The target was a DNA-binding protein from Actinomycetes.

Target sequence: MPEQEVATEPVLYRVKDAMAVLRMSKTVIYELIRAGRLRTVKEGRTRFVPASAIAEYVALLEREAGGRK

Starting nanobody, numbered sequentially along the chain like the target: QVQLQESGGGLVQPGGSLRLSCAASGLTFSINAMGWFRQAPGKEREFVAMIGSSGSSADYADSVKGRFTISRDNGKNTVYLQMDSLKPEDTAVYYCAALIPRRGVTGIEGLRLSWGQGTQVTVSS

This is the structural model for those sequences.
Amino acid sequence: MPEQEVATEPVLYRVKDAMAVLRMSKTVIYELIRAGRLRTVKEGRTRFVPASAIAEYVALLEREAGGRK
Amino acid sequence: QVQLQESGGGLVQPGGSLRLSCAASGLTFSINAMGWFRQAPGKEREFVAMIGSSGSSADYADSVKGRFTISRDNGKNTVYLQMDSLKPEDTAVYYCAALIPRRGVTGIEGLRLSWGQGTQVTVSS
């Protein structure tokens, strides 16, 4: 499967792909979703994490870290 | 170090159009996704539109679907936001953003956001 390296970055990640990108367990991802810290969209039965939601979450973490100063 | 420079903001009447540009420079790694966020006074920055690294897929906030179009020119490292049918609710500072993976670091710790300085869009009669 050597052709499966990251050549194109999608704007929507399946949850399992978001787990890999963020290095988070499924349980942690779903806790973030329930807490409103990670936005998702559904298409049919499939839940996706948009790249924009990952960007929002990174920005949130940066604000929280800066606020501890 | 990636740097982002927005341009194209201004004052426009409701129903009008503007086209924002965001030029990226200082690229050491491939930029994954690029997009636009906006922040109205007293509100948190909110997602507007994002386009994948190839330019073949895009995502939009519900509030702008059908009115805004994101595109990119990878030859110029530039992302555009065409804003049509503008409404007073679109008034905000618009920020270009890029989600940049660090080479050799995985997970959330390997992701960085690069933000532009912002360009003001004001929609008012």

Every structure and binding change here was predicted by a computational model, and none was observed in an experiment.

## Mutant 1

We begin with four binder substitutions: A33Y in CDR1, S53A and S54R in CDR2, and T106F in CDR3. The starting nanobody could not be placed reliably, so the old residues had no assignable contacts.

The predicted interaction with the target benefited greatly, and this mutant became the baseline. Y33 lay against target E9 and A51 and hydrogen-bonded to target Y13 and the P10 backbone. A53 and R54 made backbone hydrogen bonds to target E9, while F106 rested on target R23. Tyrosine plausibly supplied an anchor that alanine could not, but all four share the credit.

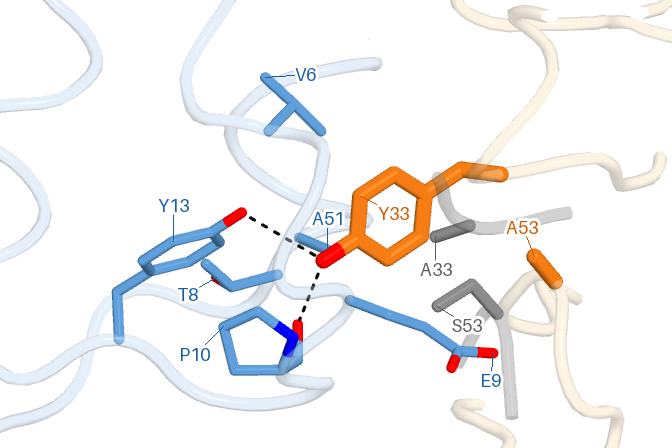
A33Y and S53A near target E9, P10, Y13 and A51, with old side chains gray, new ones orange and target residues blue. Dashes in these pictures mark polar contacts in a single prediction; the text goes by what most predictions agree on, which may be fewer bonds.

## Mutant 2

Next came Y33L and, in CDR2, A58K. Binder Y33 held the contacts just described, whereas A58 only grazed target V11.

Set against the baseline, this mutant's predicted binding was far inferior. L33 touched target A7 and A51 without hydrogen bonding, K58 still only grazed the target, and binder F37 lost its contact with target A55. Losing tyrosine's ring and hydroxyl seemed the likelier cause.

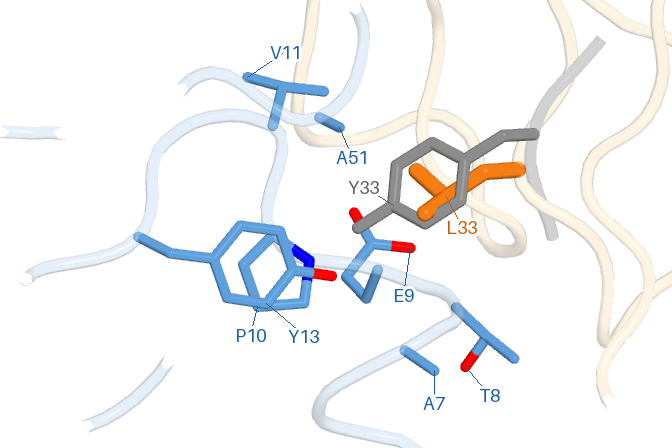
Y33L beside target A7, E9, P10, Y13 and A51.

## Mutant 3

G52S and S57G both fell in CDR2. Binder G52 had brushed target E9, and S57 had rested against target V11.

When these went into the binder, predicted affinity rose, and both were carried forward. Binder S52 now packed against target E9, while G57 kept only a faint contact with target V11. A closer fit around the glutamate may have outweighed that loss, or glycine may have eased the loop's turn.

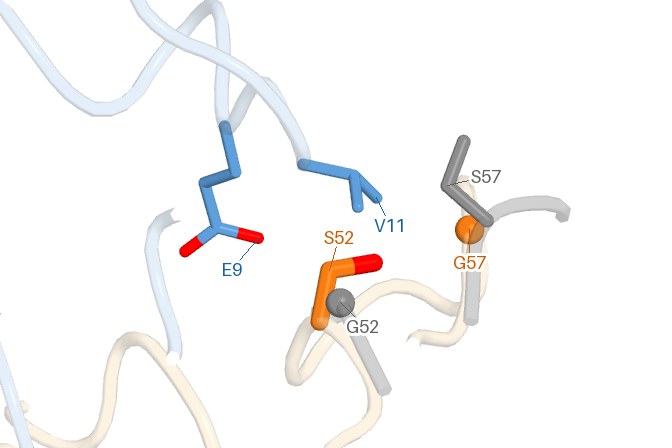
G52S and S57G with target E9 and V11.

## Mutant 4

Now to CDR3, with P101I and L111Y. Binder P101 had no consistent partner, and L111 touched target V58.

With this pair, the modelled association seemed to improve, giving us a new baseline. I101 met target Y13 and V21, and Y111 spanned target V21, L22 and V58. The pose shifted: binder N32 and Y33 gained packing on target E9 and Y13 respectively, binder I108 traded target L22 for D17, and binder F106 left target R23. Fuller burial of the hydrophobic surface around target V21 probably helped.

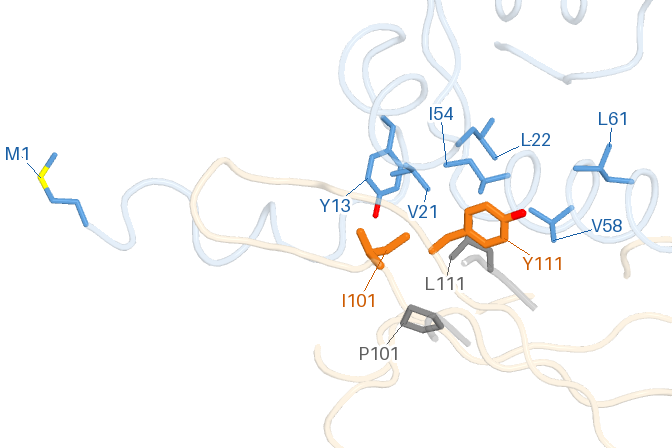
L111Y and P101I among target Y13, V21, L22 and V58.

## Mutant 5

Here we had N32L, I101F, E109H and Y111L. Binder N32, in CDR1, hydrogen-bonded to target E9, E109 skimmed target A20 and R23, and I101 and Y111 shared target V21.

The predicted interaction suffered, so the baseline stood. L32 scarcely reached target E9, F101 and H109 had no stable partners, and L111 kept only target V58. The pose moved, restoring the earlier contacts with target L22 and R23, which apparently did not make up for the losses.

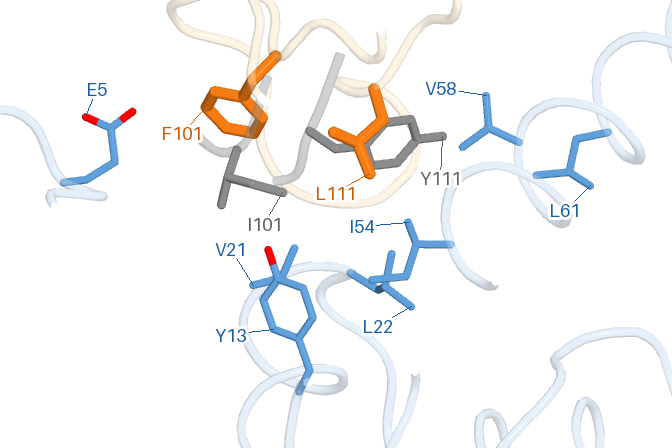
Y111L and I101F with target Y13, V21, L22 and V58.

## Mutant 6

Consider D59N with L113K. Binder D59, in CDR2, hydrogen-bonded to target S52, and L113, in CDR3, leaned on target V58.

Compared with the baseline, computed binding was far inferior, and no reliable pose emerged. A charged lysine would suit a valine neighbor poorly, although removing the aspartate's charge could also have mattered.

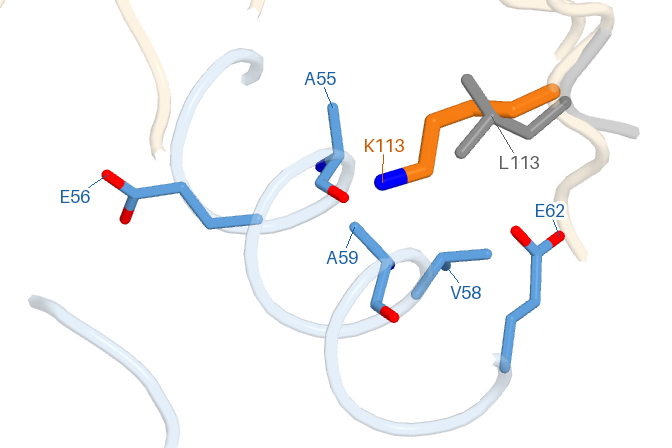
L113K laid onto the baseline pose, near target A55, V58, A59 and E62.

## Mutant 7

This mutant combined Y33F, E109K, Y111F and L113E. Binder Y33 hydrogen-bonded to target P10 and Y13, E109 skimmed target A20 and R23, and Y111 and L113 both touched target V58.

Once these were in, predicted affinity fell sharply, and the binder could not be placed with confidence. Phenylalanine keeps the ring but lacks the hydroxyl, so lost hydrogen bonds at position 33 were one suspect. A charge at 113 was another.

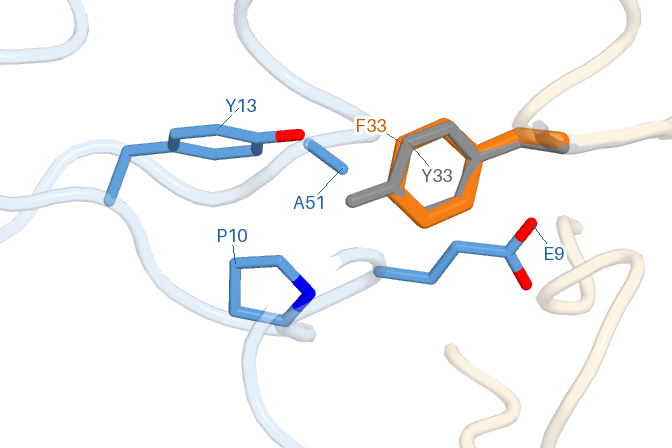
Y33F overlaid on the baseline pose, with target E9, P10, Y13 and A51.

## Mutant 8

Then came S52A, G57T, Y111N and L113G. Binder S52 touched target E9, G57 brushed target V11, and Y111 and L113 covered the patch around target V58.

With these, the modelled association seemed to deteriorate badly, leaving no trustworthy pose. Asparagine and glycine offer little nonpolar surface, which probably left that patch poorly covered.

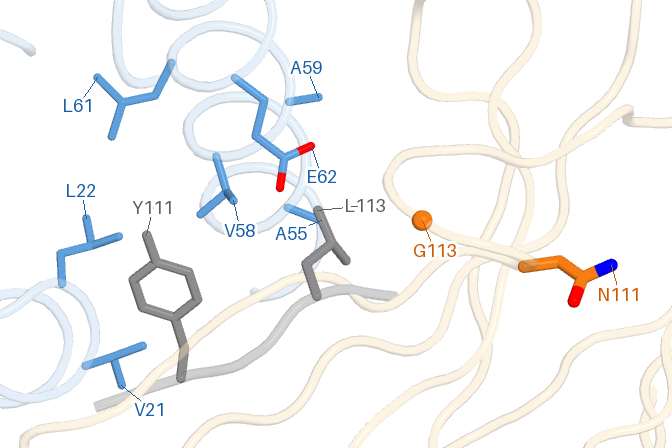
Y111N and L113G on the baseline pose, near target V21, L22 and V58.

## Mutant 9

Y33R was paired with L99Y. Binder Y33 sat among target E9, Y13 and A51, while L99, in CDR3, just reached target A51 and I54.

The predicted interaction suffered heavily. Without a dependable pose we can only speculate: flexible arginine may have stood in poorly for a flat ring, and tyrosine at 99 may have crowded the same region.

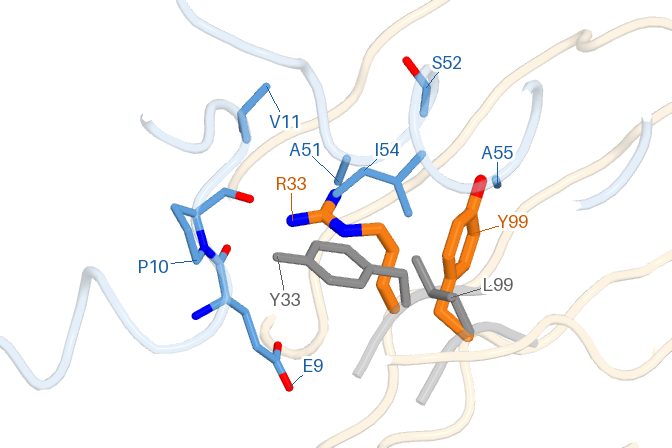
Y33R and L99Y laid onto the baseline pose, by target E9, P10, A51 and I54.

## Mutant 10

What about Y33W with L113Y? Both enlarged a binder side chain, one hydrogen-bonded to target P10 and Y13, the other resting on target V58.

Beside the baseline, predicted binding was far inferior, with no convincing placement. The larger groups may not have fitted, and tryptophan cannot reproduce the geometry of tyrosine's hydroxyl.

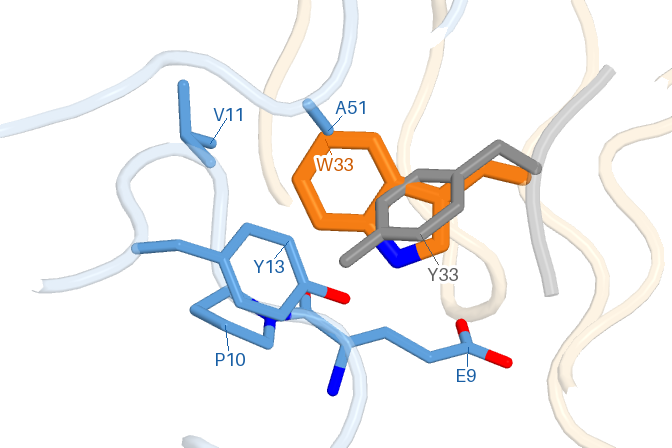
Y33W superimposed on the baseline pose, with target E9, P10, Y13 and A51.

## Mutant 11

Y33L returned, this time with L99P. Binder Y33 had its hydrogen bonds to target P10 and Y13, and L99 its light touch on target A51 and I54.

When this pair went in, predicted affinity fell steeply, and the pose was uncertain. Leucine could not supply those bonds, and proline may also have distorted the base of CDR3.

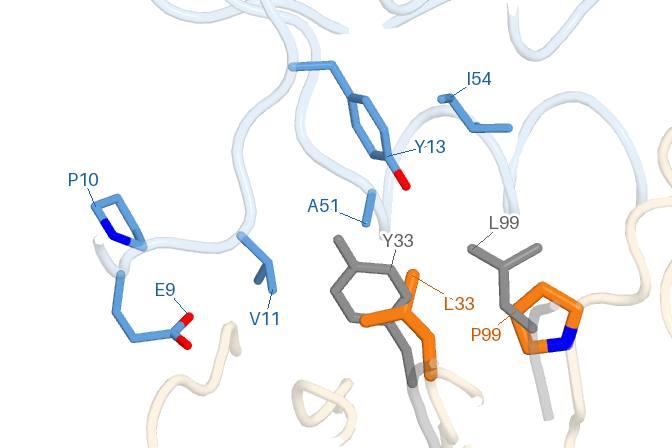
Y33L and L99P near target P10, Y13, A51 and I54.

## Mutant 12

Take N32F with Y111K. Binder N32 hydrogen-bonded to target E9, and Y111 lay across target V21, L22 and V58.

With these two, the modelled association seemed to deteriorate greatly, and no clear binding arrangement remained. Both looked like chemical mismatches: a nonpolar ring facing a carboxylate, and a charge facing a hydrophobic patch.

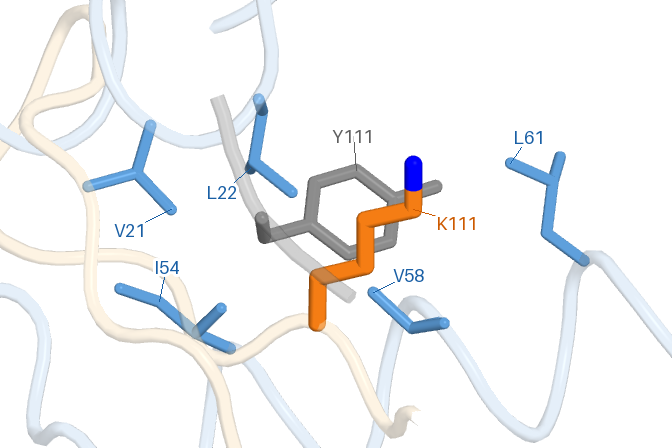
Y111K on the baseline pose, beside target V21, L22 and V58.

## Mutant 13

This set was R54E, G55L, D59Y and I108N. In the baseline, binder R54 formed a salt bridge with target E9, which G55 brushed. Binder D59 bonded to target S52, and I108 touched target D17, A20 and V21.

The computed interaction suffered severely, and no pose could be trusted. Reversing the charge at 54 probably repelled target E9, though the other three substitutions could each have contributed.

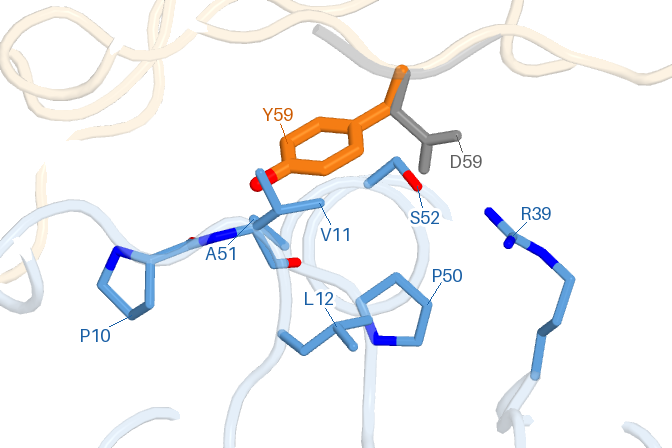
D59Y overlaid on the baseline pose, near target V11, R39, P50 and S52.

## Mutant 14

N32L and A53I concerned the same partner, target E9. Binder N32 hydrogen-bonded to it, and A53 made a backbone hydrogen bond with it.

Set against the baseline, predicted binding proved far inferior. L32 touched the glutamate without bonding, I53 had no lasting contact, and binder R54 lost its salt bridge despite being unchanged. The two hydrophobic residues appeared to disrupt a connected polar network.

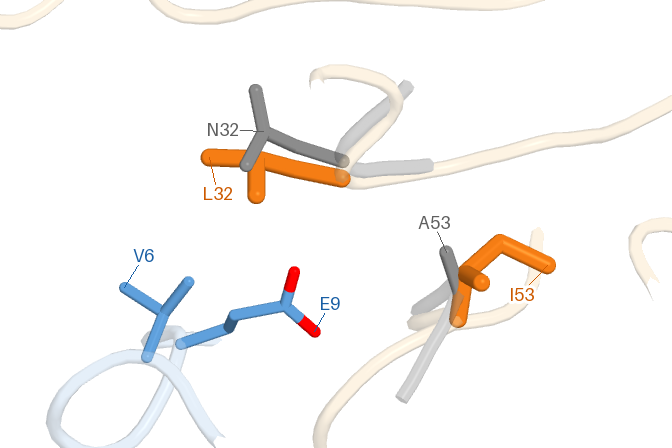
N32L and A53I with target V6 and E9.

## Mutant 15

Next were N32R, G57D, D59Y and G110D. Binder N32 and D59 hydrogen-bonded to target E9 and S52 respectively, G57 grazed target V11, and G110 bonded backbone to backbone with target A20.

With all four in the binder, predicted affinity fell a long way. Yet there were new contacts: R32 formed a salt bridge with target E9, D57 met target V11, and Y59 lay on target V11, L12 and P50. However, the pose shifted, D110 lost the backbone bond, and binder R54 lost its backbone bond and packing with target E9. The added contacts apparently could not replace those given up.

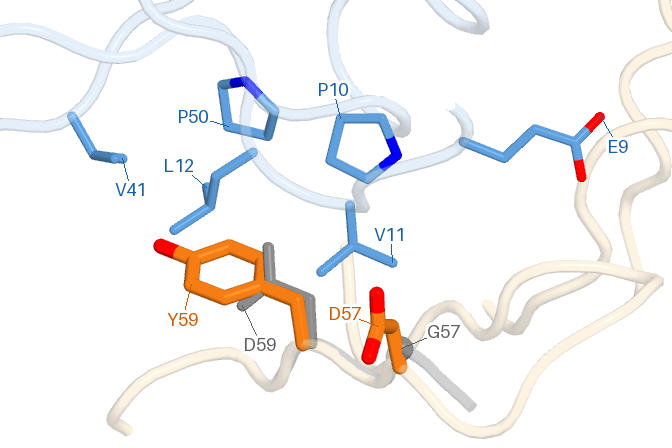
D59Y and G57D near target V11, L12 and P50, with the old binder laid onto the new pose.

## Mutant 16

Y33L, R54S, I101R and E109R spanned all three loops. Binder Y33 and R54 engaged target E9, I101 touched target Y13 and V21, and E109 skimmed target A20 and R23.

The modelled association seemed to deteriorate markedly. In a shifted pose, L33 touched target E9 and A51 without hydrogen bonds, S54 and R101 made only glancing contacts, and R109 had no steady partner. Binder D59 gained a salt bridge with target R39, probably too little to offset the weaker hold on target E9, Y13 and V21.

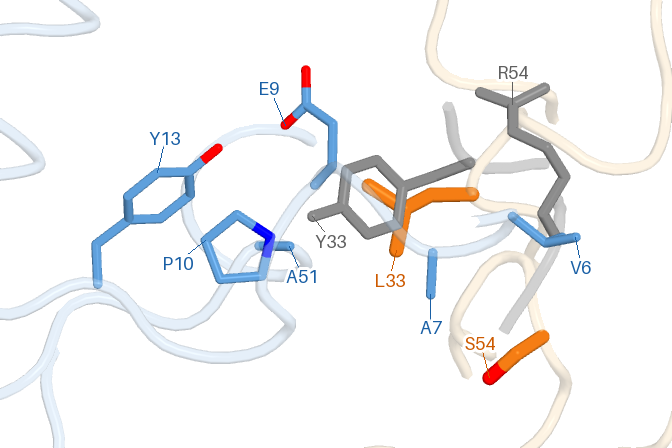
Y33L and R54S with target A7, E9, Y13 and A51.

## Mutant 17

Here the substitutions were N32S, Y33N, G57H and I101L. Binder N32 and Y33 supplied hydrogen bonds around target E9 and Y13, G57 brushed target V11, and I101 touched target Y13 and V21.

The predicted interaction suffered greatly. L101 preserved isoleucine's contacts and H57 packed against target V11, but S32 disengaged and N33 hardly reached target Y13 and A51. That pointed to the shortened CDR1 side chains as the likelier problem.

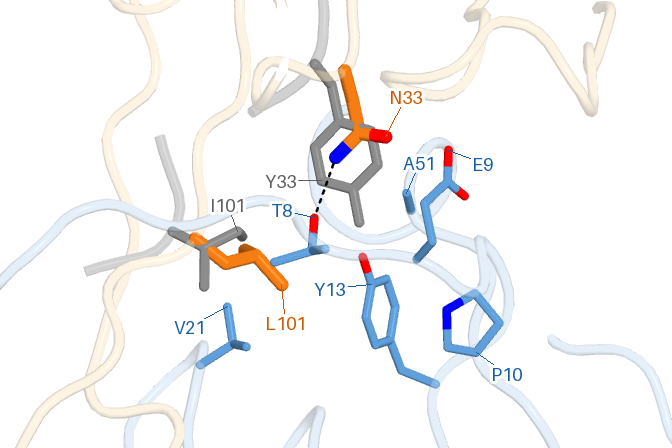
Y33N and I101L among target E9, Y13, V21 and A51.

## Mutant 18

Now take N32F, Y33D, A58Y and Y111W. Binder N32 bonded to target E9, and Y33 to target P10 and Y13. Binder A58 grazed target V11, and Y111 covered target V21, L22 and V58.

Against the baseline, computed binding was far inferior, with no reliable pose to explain it. Aspartate at 33 may have repelled target E9, so we cannot judge the tryptophan on its own.

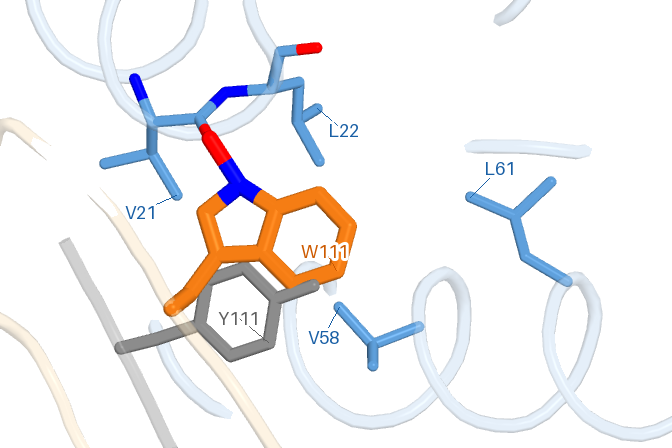
Y111W beside target V21, L22, V58 and L61.

## What the predictions favored

The best design was mutant 4, carrying A33Y, G52S, S53A, S54R, S57G, P101I, T106F and L111Y. Its interface was modelled with confidence, and its predicted binding was far better than the starting nanobody's.

Final sequence: QVQLQESGGGLVQPGGSLRLSCAASGLTFSINYMGWFRQAPGKEREFVAMISARGSGADYADSVKGRFTISRDNGKNTVYLQMDSLKPEDTAVYYCAALIIRRGVFGIEGYRLSWGQGTQVTVSS

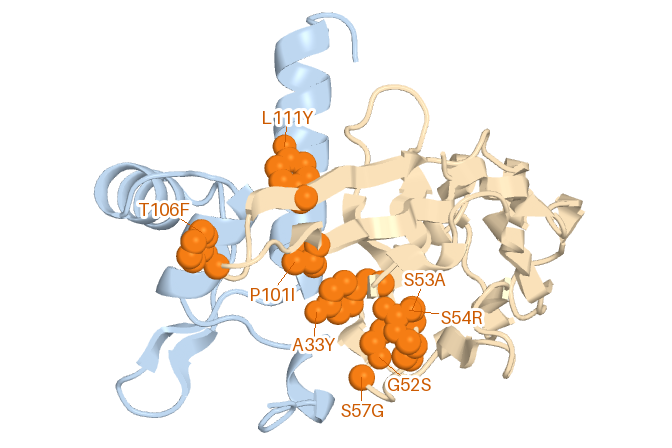
The whole final complex, with the target pale blue, the binder pale orange and side chains that differ from the start as orange spheres.

So what did this target want? Substitutions always came in groups, so each preference is an inference. First, the predictions favored tyrosine at binder position 33, offering both a ring for packing and a hydroxyl for bonding. Every mutant that replaced it did far worse, even with another aromatic.

They also favored a polar network around target E9: asparagine at binder 32, small residues at 52 and 53, and arginine at 54. Nearby, aspartate at binder 59 partnered target S52.

On the target's helices, they favored uncharged, largely hydrophobic side chains. Binder I101, I108, Y111 and L113 covered the surface around target V21 and V58, with G110 adding a backbone bond and framework F37, F47 and W115 extending the packing.

The predictions argued against charges facing that hydrophobic patch, bulky nonpolar or acidic residues around target E9, and trading backbone hydrogen bonds for extra side-chain contacts.